# Shaping a nanobody against a ribonuclease P protein

A lone phenylalanine sits on a strand of this binding site, between a loop ending in a pair of glycines and a helix bearing leucine and isoleucine side chains. The target is the ribonuclease P protein component from a Planctomycetaceae bacterium, and the binder is a 114-residue nanobody. All structures and binding outcomes here are computed predictions, not measurements.

Target sequence: MKNIASRENGDNMKRSLAFPKSRRLLGPAEFKRVYDRGVHCNDRTLVLNICTNDLGHTRLGLSISKQVGNAVVRNRWKRRIREAFRCSQQHHQGGFDIVVRPRRDATCDSQAIDTSLNQLILQAIQQLSSHSNNS

Starting nanobody: QVQLVESGGGLVQAEGSLRLSCLVSGDVSSVYLLGWYRQAPGKQREFVARINLKDGATYADSVRGRFTISKDNSKKTLYLQMGSLQPEDTAVYYCRLQSLRSYWGQGTQVTVSS

The predicted pose of the binder on its target:
Amino acid sequence: MKNIASRENGDNMKRSLAFPKSRRLLGPAEFKRVYDRGVHCNDRTLVLNICTNDLGHTRLGLSISKQVGNAVVRNRWKRRIREAFRCSQQHHQGGFDIVVRPRRDATCDSQAIDTSLNQLILQAIQQLSSHSNNS
Amino acid sequence: QVQLVESGGGLVQAEGSLRLSCLVSGDVSSVYLLGWYRQAPGKQREFVARINLKDGATYADSVRGRFTISKDNSKKTLYLQMGSLQPEDTAVYYCRLQSLRSYWGQGTQVTVSS
Repeated sequence: MKNIASRENGDNMKRSLAFPKSRRLLGPAEFKRVYDRGVHCNDRTLVLNICTNDLGHTRLGLSISKQVGNAVVRNRWKRRIREAFRCSQQHHQGGFDIVVRPRRDATCDSQAIDTSLNQLILQAIQQLSSHSNNS
Repeated sequence: QVQLVESGGGLVQAEGSLRLSCLVSGDVSSVYLLGWYRQAPGKQREFVARINLKDGATYADSVRGRFTISKDNSKKTLYLQMGSLQPEDTAVYYCRLQSLRSYWGQGTQVTVSS
């Protein structure tokens, strides 16, 4: 996956280019919309809330609680979730607004985060596609 | 890979009707949403209607009551029945399949004359 190549050959530039302002949830109203209008799912690593948007791309918001650790631990979580999102090219064109939180007791492992994010997005899309009131 | 092909567009007089079709082909995920969007010249693309696997439908306020989205799973076709058409409905209409990726059709032109 591009995760390994990104870290070897230009992680800072690719991270900057792959996470522009247009790909972020920017304000409380956007987060509230996801919580109010979306669905949620989780596994042992992440909690994910998701709703549709009408854009041509997916946006990411992060909610990293102080309960997961100190500033170093929280920044590691932010970095690794952003890397997983950047490297998941399918999700950049799906048109979803996603809020991601780490589970309190989860290990901050890049491979686990990547697997969790991809699996949870699929589960969430299934919930959205089967729910009459959550379009 | 997924392909979407719209058809059914054309020129119609105000208060007229059209039915758009979107044929879905390719290796389609079992989990998706289908929708219609439109783009008028010089404007941003806007949402029109969306339907989920359980036939739950959502509409933009501007088309509610005049347009009906539906699908036929056996024909792998999404439909948009447009009634009471007005000149402001003039646009290119795009079909969208939304899953891990979004797929878009090429668009079909709808022109409503006064």

Numbering is sequential along each chain and follows no antibody scheme. At the start, the binder's CDR1 and CDR2 lie against target residues I125 to S130, while CDR3 hydrogen-bonds to the target backbone from Q93 to G95. Binder R50 and framework Y37 hold target D54. Each candidate is made from, and compared with, the incumbent, the best design so far.

## Candidate 1: L53I and R96V

With L53I in CDR2 and R96V in CDR3, the candidate ranks lower. In the incumbent, binder L53 rests against target S129 with a hydrogen bond between their backbones, and R96 bonds to the backbone of target N53 and L55. Valine cannot replace those arginine bonds, a plausible cost, but the candidate has no reliable pose and either substitution could be responsible.

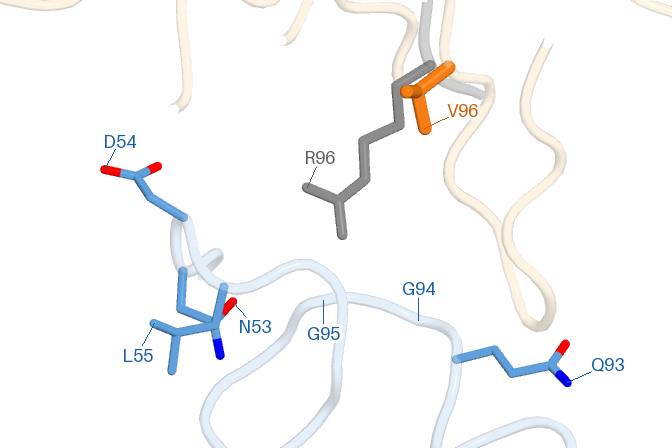
R96V is shown with the old side chain in gray, the new one in orange, and target N53 to L55 and Q93 to G95 in blue. Here and below, any dashes link polar atoms that lie close in one sampled model; the text counts only contacts that most of the models share.

## Candidate 2: Y32H and Q98E

Predicted affinity decreases with Y32H in CDR1 and Q98E in CDR3. Binder Y32 only grazes target S129, whereas Q98 bonds to the backbone of target G94 and G95 and lies against F96. Glutamate lacks the amide's hydrogen-bond donor, which may matter here, though the candidate cannot be placed well enough to check.

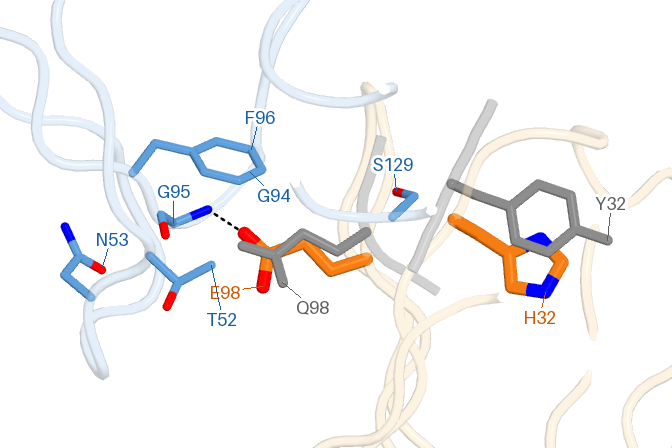
Q98E and Y32H appear with target G94, G95, F96 and S129.

## Candidate 3: N52T and Q98V

Combining N52T in CDR2 with Q98V is predicted to be damaging. Binder N52 sits against target S129, and a valine at 98 can offer none of glutamine's side-chain bonds to the target glycines. No dependable pose emerges, and the two effects remain entangled.

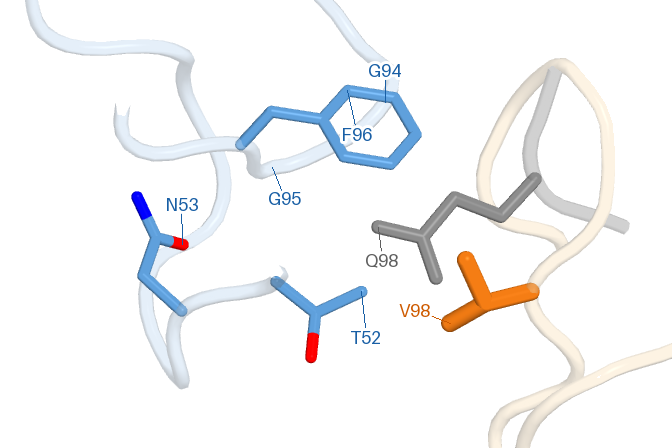
Q98V is drawn beside target G94, G95 and F96.

## Candidate 4: R50Q and L100T

The candidate carrying R50Q in CDR2 and L100T in CDR3 ranks far worse. Glutamine removes the charge behind the salt bridge to target D54, and threonine shortens the side chain that nestles among target H91, L122 and I125. Weakening two separate patches at once may be why no convincing complex forms.

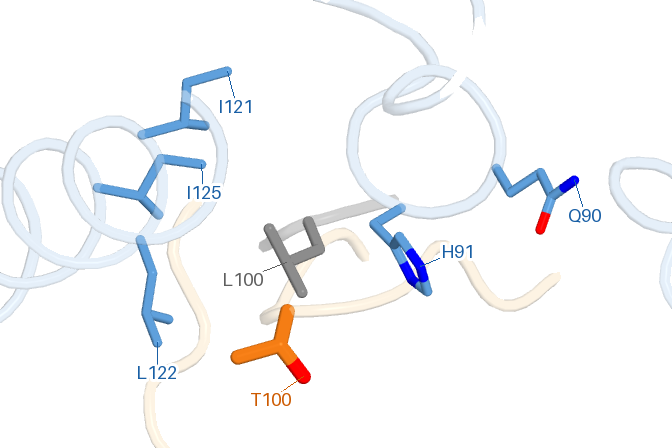
L100T is shown among target H91, L122 and I125.

## Candidate 5: R50K and G56N

R50K and G56N, both in CDR2, give much lower predicted affinity. Lysine keeps the positive charge but lacks arginine's reach and forked geometry for pairing with target D54. Binder G56 merely brushes target S132, though glycine may also ease the loop's turn. With the pose uncertain, both explanations are conjecture.

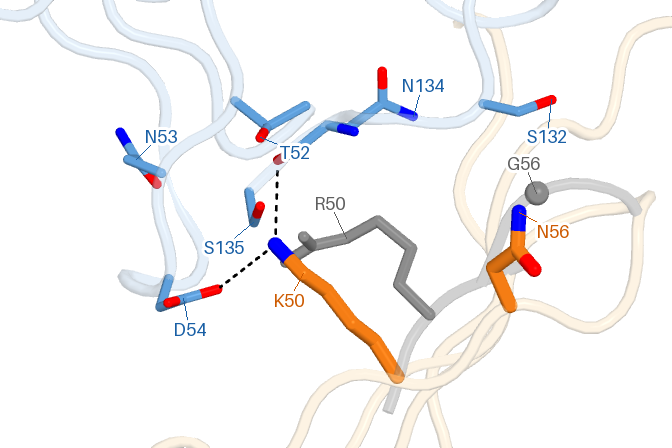
R50K and G56N appear with target T52 to D54, S132, N134 and S135.

## Candidate 6: L100G and R101G

The CDR3 pair L100G and R101G is predicted to be severely damaging. It strips away the leucine that meets target H91, L122 and I125, along with an arginine that only skims target Q90, Q93 and G94. Consecutive glycines probably also loosen the loop, and the binder finds no settled position.

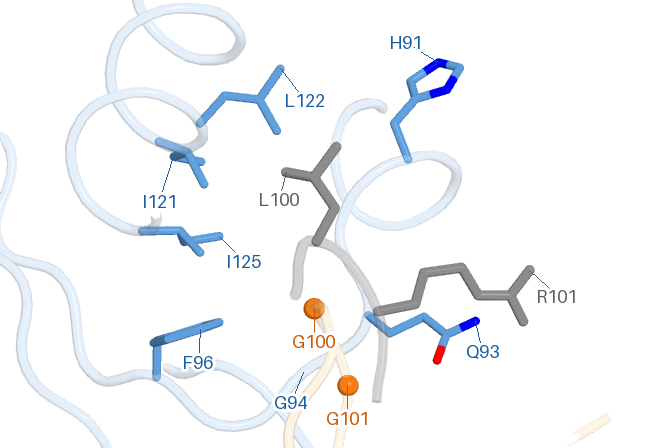
L100G and R101G are drawn with target H91, Q93, G94, L122 and I125.

## Candidate 7: Q98E

On its own, Q98E ranks far lower. The shape hardly changes, but the amide that bonds to the backbone of target G94 and G95 becomes a carboxylate. Although there is no trustworthy pose to inspect, the likely problem is a charge left without a partner beside backbone carbonyls and target F96.

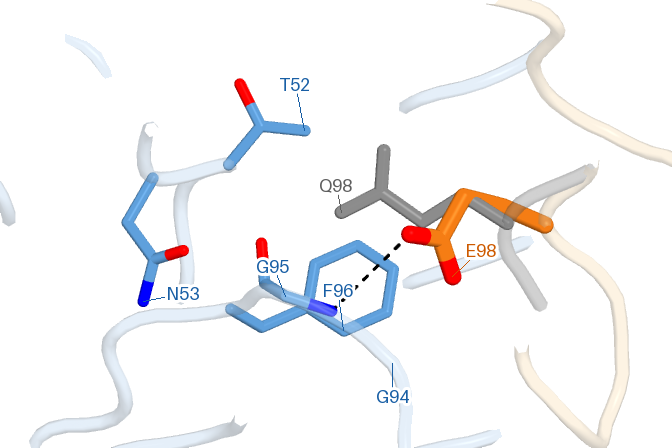
Q98E is shown near target T52, N53 and G94 to F96.

## Candidate 8: L100E

L100E is predicted to be tolerated, ranking about level with the incumbent. Glutamate still leans on target L122 and gains a backbone-to-backbone bond with G94, but gives up H91 and I125. Elsewhere, binder Y37 loses its bond to target D54, and S102 its packing against target G94. Gains and losses seem to cancel, so leucine is not essential here. The starting design remains the incumbent.

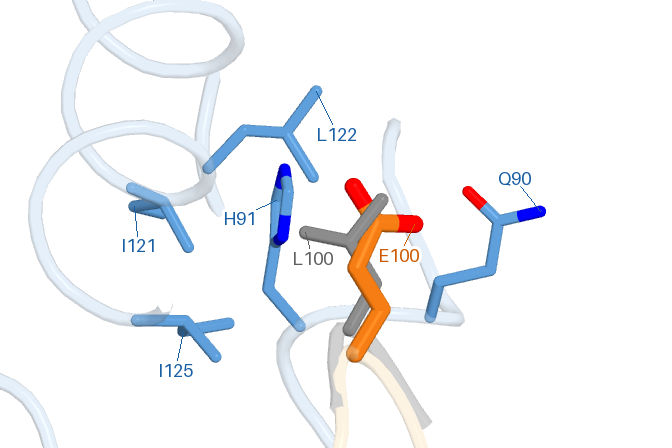
L100E appears beside target H91, L122 and I125.

## Candidate 9: T58I and L100Y

Predicted affinity is lower with T58I in CDR2 and L100Y. Where T58 scarcely reaches target S135, isoleucine rests on N133. The tyrosine keeps target H91 and L122 and adds a main-chain bond to G94, but loses I125. Since L100E loses I125 too without a penalty, these contacts do not explain the drop.

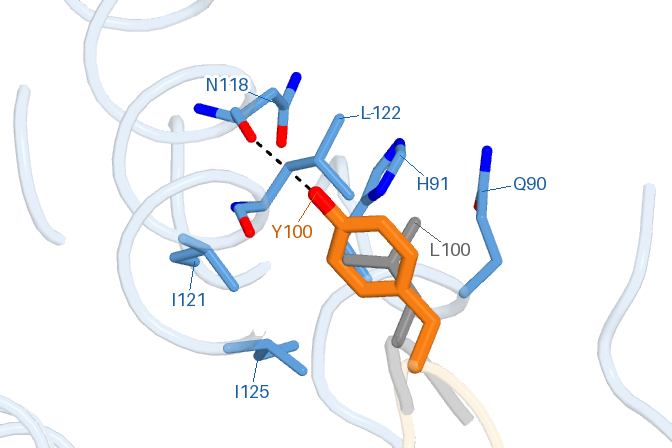
L100Y is drawn with target H91, N118, L122 and I125.

## Candidate 10: L53A and T58A

The double substitution L53A and T58A ranks worse. It trims the leucine lying against target S129 and a threonine at the fringe near target S135. Alanine could still make the backbone bond to S129, so the old contacts offer no clear cause, and the new ones are unresolved.

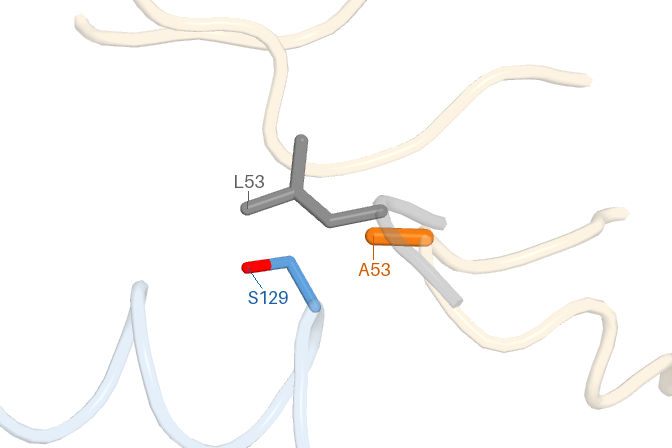
L53A is shown next to target S129.

## Candidate 11: T58S and S102T

With T58S and the CDR3 substitution S102T, predicted affinity decreases sharply. Binder T58 is peripheral, but S102 fits closely against the target loop, pairing backbones with Q93 and bonding to the backbone of G94. An extra methyl group could crowd that fit, although no credible pose is available to confirm it.

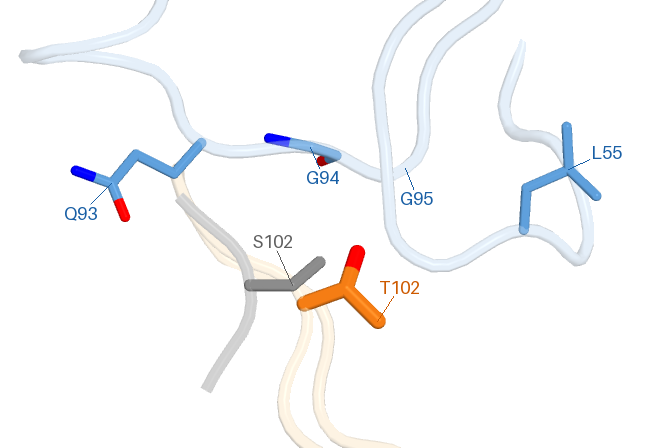
S102T appears with target L55 and Q93 to G95.

## Candidate 12: Y32W and S102T

Pairing Y32W with S102T ranks far lower. Tryptophan adds bulk where tyrosine has only a glancing contact with target S129, and the complex is again poorly defined. Both candidates containing S102T fall steeply, which casts suspicion on the threonine, but neither tests it alone.

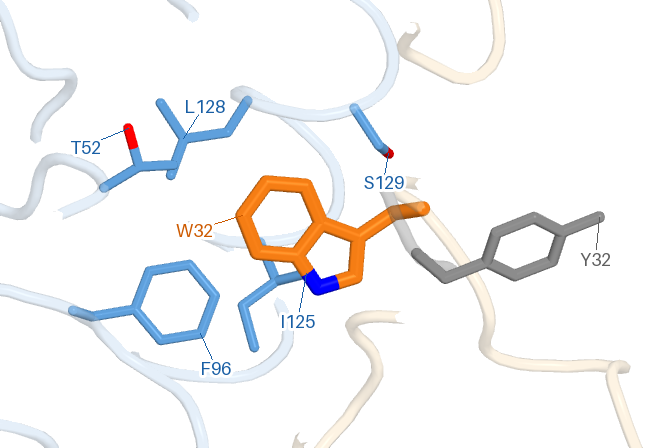
Y32W is laid onto the earlier design's pose, with target F96, I125, L128 and S129.

## Candidate 13: Y32H and G56Y

Y32H together with G56Y is predicted to be advantageous. Position 32 goes from a faint touch to a backbone hydrogen bond with target S129. The new tyrosine spreads over target H131, S132 and N133, a loop that glycine hardly reaches. Binder N52 also gains a bond to the backbone of target L128, while the Y37 bond to target D54 and the S102 packing on target G94 disappear.

A broader grip on the end of the helix probably outweighs those losses, though neither substitution can claim sole credit. Both carry forward in the new incumbent.

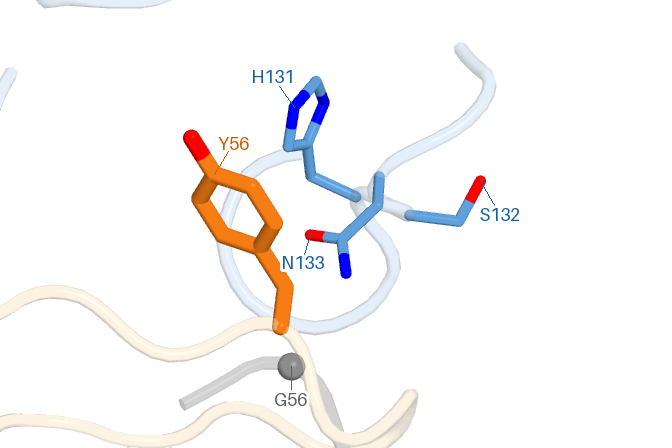
G56Y is drawn beside target H131, S132 and N133.

## Candidate 14: L33G and R101Y

Adding L33G in CDR1 and R101Y makes predicted affinity far lower. In the incumbent, binder L33 lies against target F96 and L128, while R101 only skirts target Q93 and G94. Emptying that hydrophobic contact is the likelier cause, but the substitutions come together and yield no reliable pose.

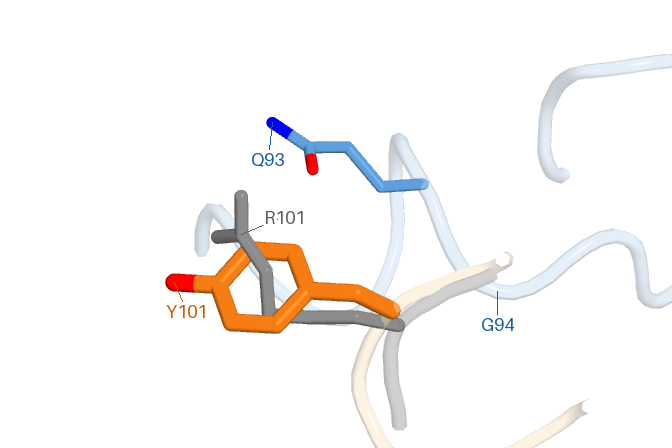
R101Y is overlaid on the earlier design's pose, near target Q93 and G94.

## Candidate 15: Q98E

Tried alone on this incumbent, Q98E ranks lower. Glutamine's bonds to the backbone of target G94 and G95 and its contact with F96 all vanish, leaving glutamate just brushing G95. Binder L100 picks up target H92, evidently too little compensation. This supports the idea that a carboxylate is a poor partner for that stretch of backbone.

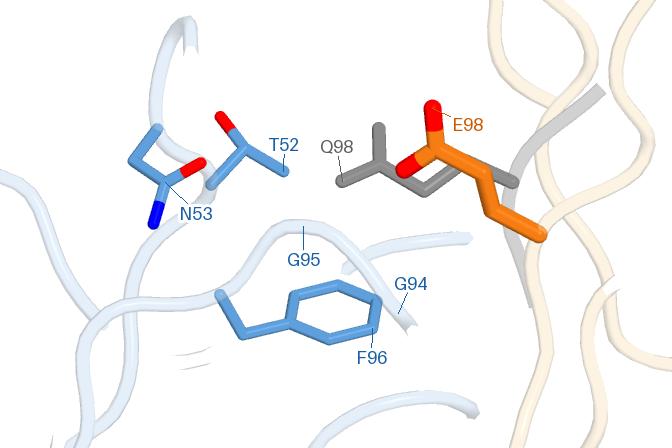
Q98E appears with target G94, G95 and F96.

## Candidate 16: R96Y and Q98E

Predicted affinity increases when R96Y and Q98E come together, and the pose shifts. Binder Y96 settles against target G94, replacing arginine's bonds to the backbone of target N53 and L55. Binder E98 leaves the glycine backbone, hydrogen-bonds to target H92 and lies along F96 and I125. In CDR1, H32 gains packing with target I125, Q126 and S129 as V31 lets go of I125 and Q126. Binder Y37 also leaves target D54.

The only difference from candidate 15 is R96Y, so the tyrosine turns the result around, apparently by allowing a pose in which glutamate finds a partner. Whether it would help without E98 is untested. This candidate becomes the incumbent.

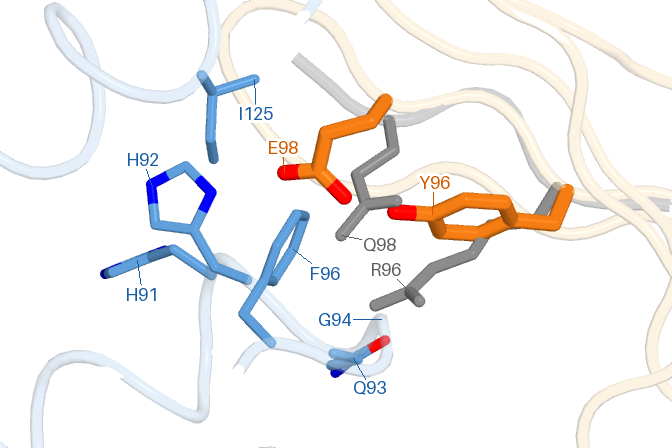
R96Y and Q98E are shown with the old binder laid onto the new pose, among target H92, G94, F96 and I125.

## Candidate 17: Y96F and E98D

Y96F with E98D ranks far worse. Phenylalanine keeps the ring that meets target G94 but drops its hydroxyl. Aspartate keeps the charge but is a methylene shorter, perhaps too short to reach target H92 while lying along F96 and I125. The pose becomes uncertain, and either small deletion could be to blame.

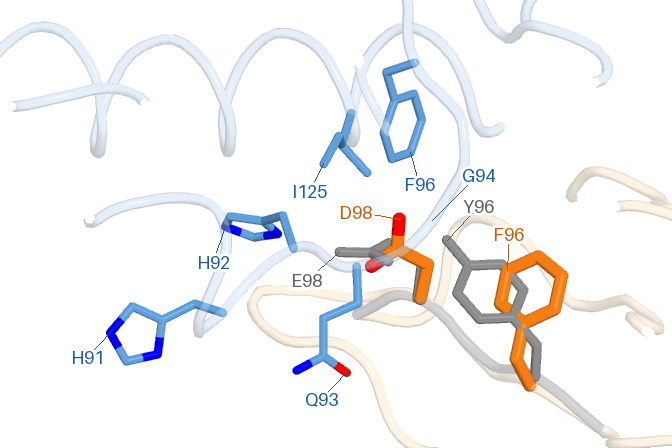
Y96F and E98D are laid onto the earlier design's pose, with target H92, G94, F96 and I125.

## Candidate 18: L53G

L53G ranks higher and is kept. The bond between the backbones of binder residue 53 and target S129 survives, while the leucine's packing goes and binder Y56 loses a bond to the backbone of target N133. Lost contacts do not explain a gain. Glycine may let CDR2 adopt a more comfortable turn, a freedom that the isoleucine and alanine tried earlier would not offer.

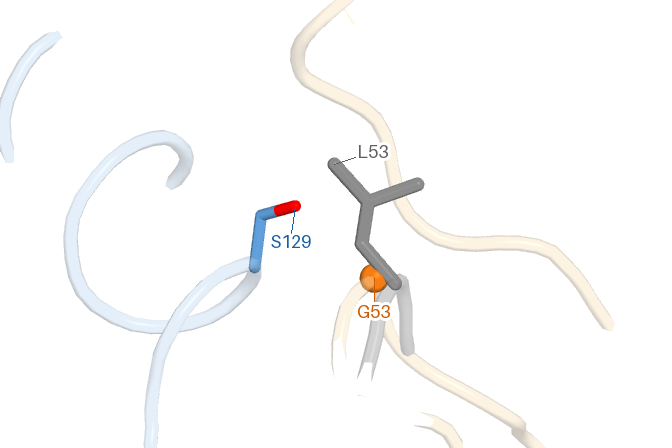
L53G is drawn next to target S129.

## The final design

Candidate 18 is the overall best, carrying Y32H, L53G, G56Y, R96Y and Q98E. It ranks far better than the start, and its interface is predicted with moderate confidence.

Final nanobody: QVQLVESGGGLVQAEGSLRLSCLVSGDVSSVHLLGWYRQAPGKQREFVARINGKDYATYADSVRGRFTISKDNSKKTLYLQMGSLQPEDTAVYYCYLESLRSYWGQGTQVTVSS

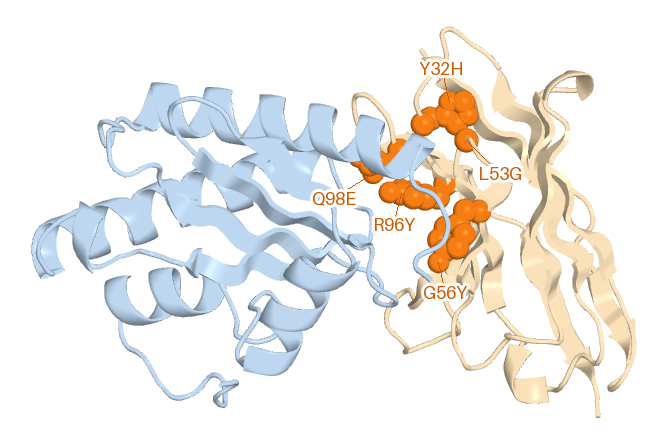
The whole final complex shows the target in pale blue, the binder in pale orange and the side chains that differ from the start as orange spheres.

## What this target wants from a binder

At the centre, the predictions favor covering target F96 with a leucine at binder position 33 and the aliphatic stem of a glutamate at 98, whose tip bonds to target H92. That glutamate is favored only alongside tyrosine at binder position 96; with arginine there, glutamine does better. Nearby, a small serine at 102 bonds to the backbone of target H91 and Q93, with binder R101 against H91 and framework R45 and W104 bonding to Q93.

At the end of the target helix, the preferred arrangement has binder H32, N52 and G53 hydrogen-bonding to S129, all through backbone atoms on at least one side, and an aromatic Y56 resting on target N133. Binder R50 stays, although it now bonds to target T52 and the N53 backbone instead of D54. Binder L100 is no longer among the main contacts.

The predictions argue against an unpartnered charge at 98. More tentatively, because the evidence comes from paired substitutions, they disfavor shortening E98 or removing the Y96 hydroxyl, branching at 102, replacing R50, and putting glycine at 33 or at 100 and 101.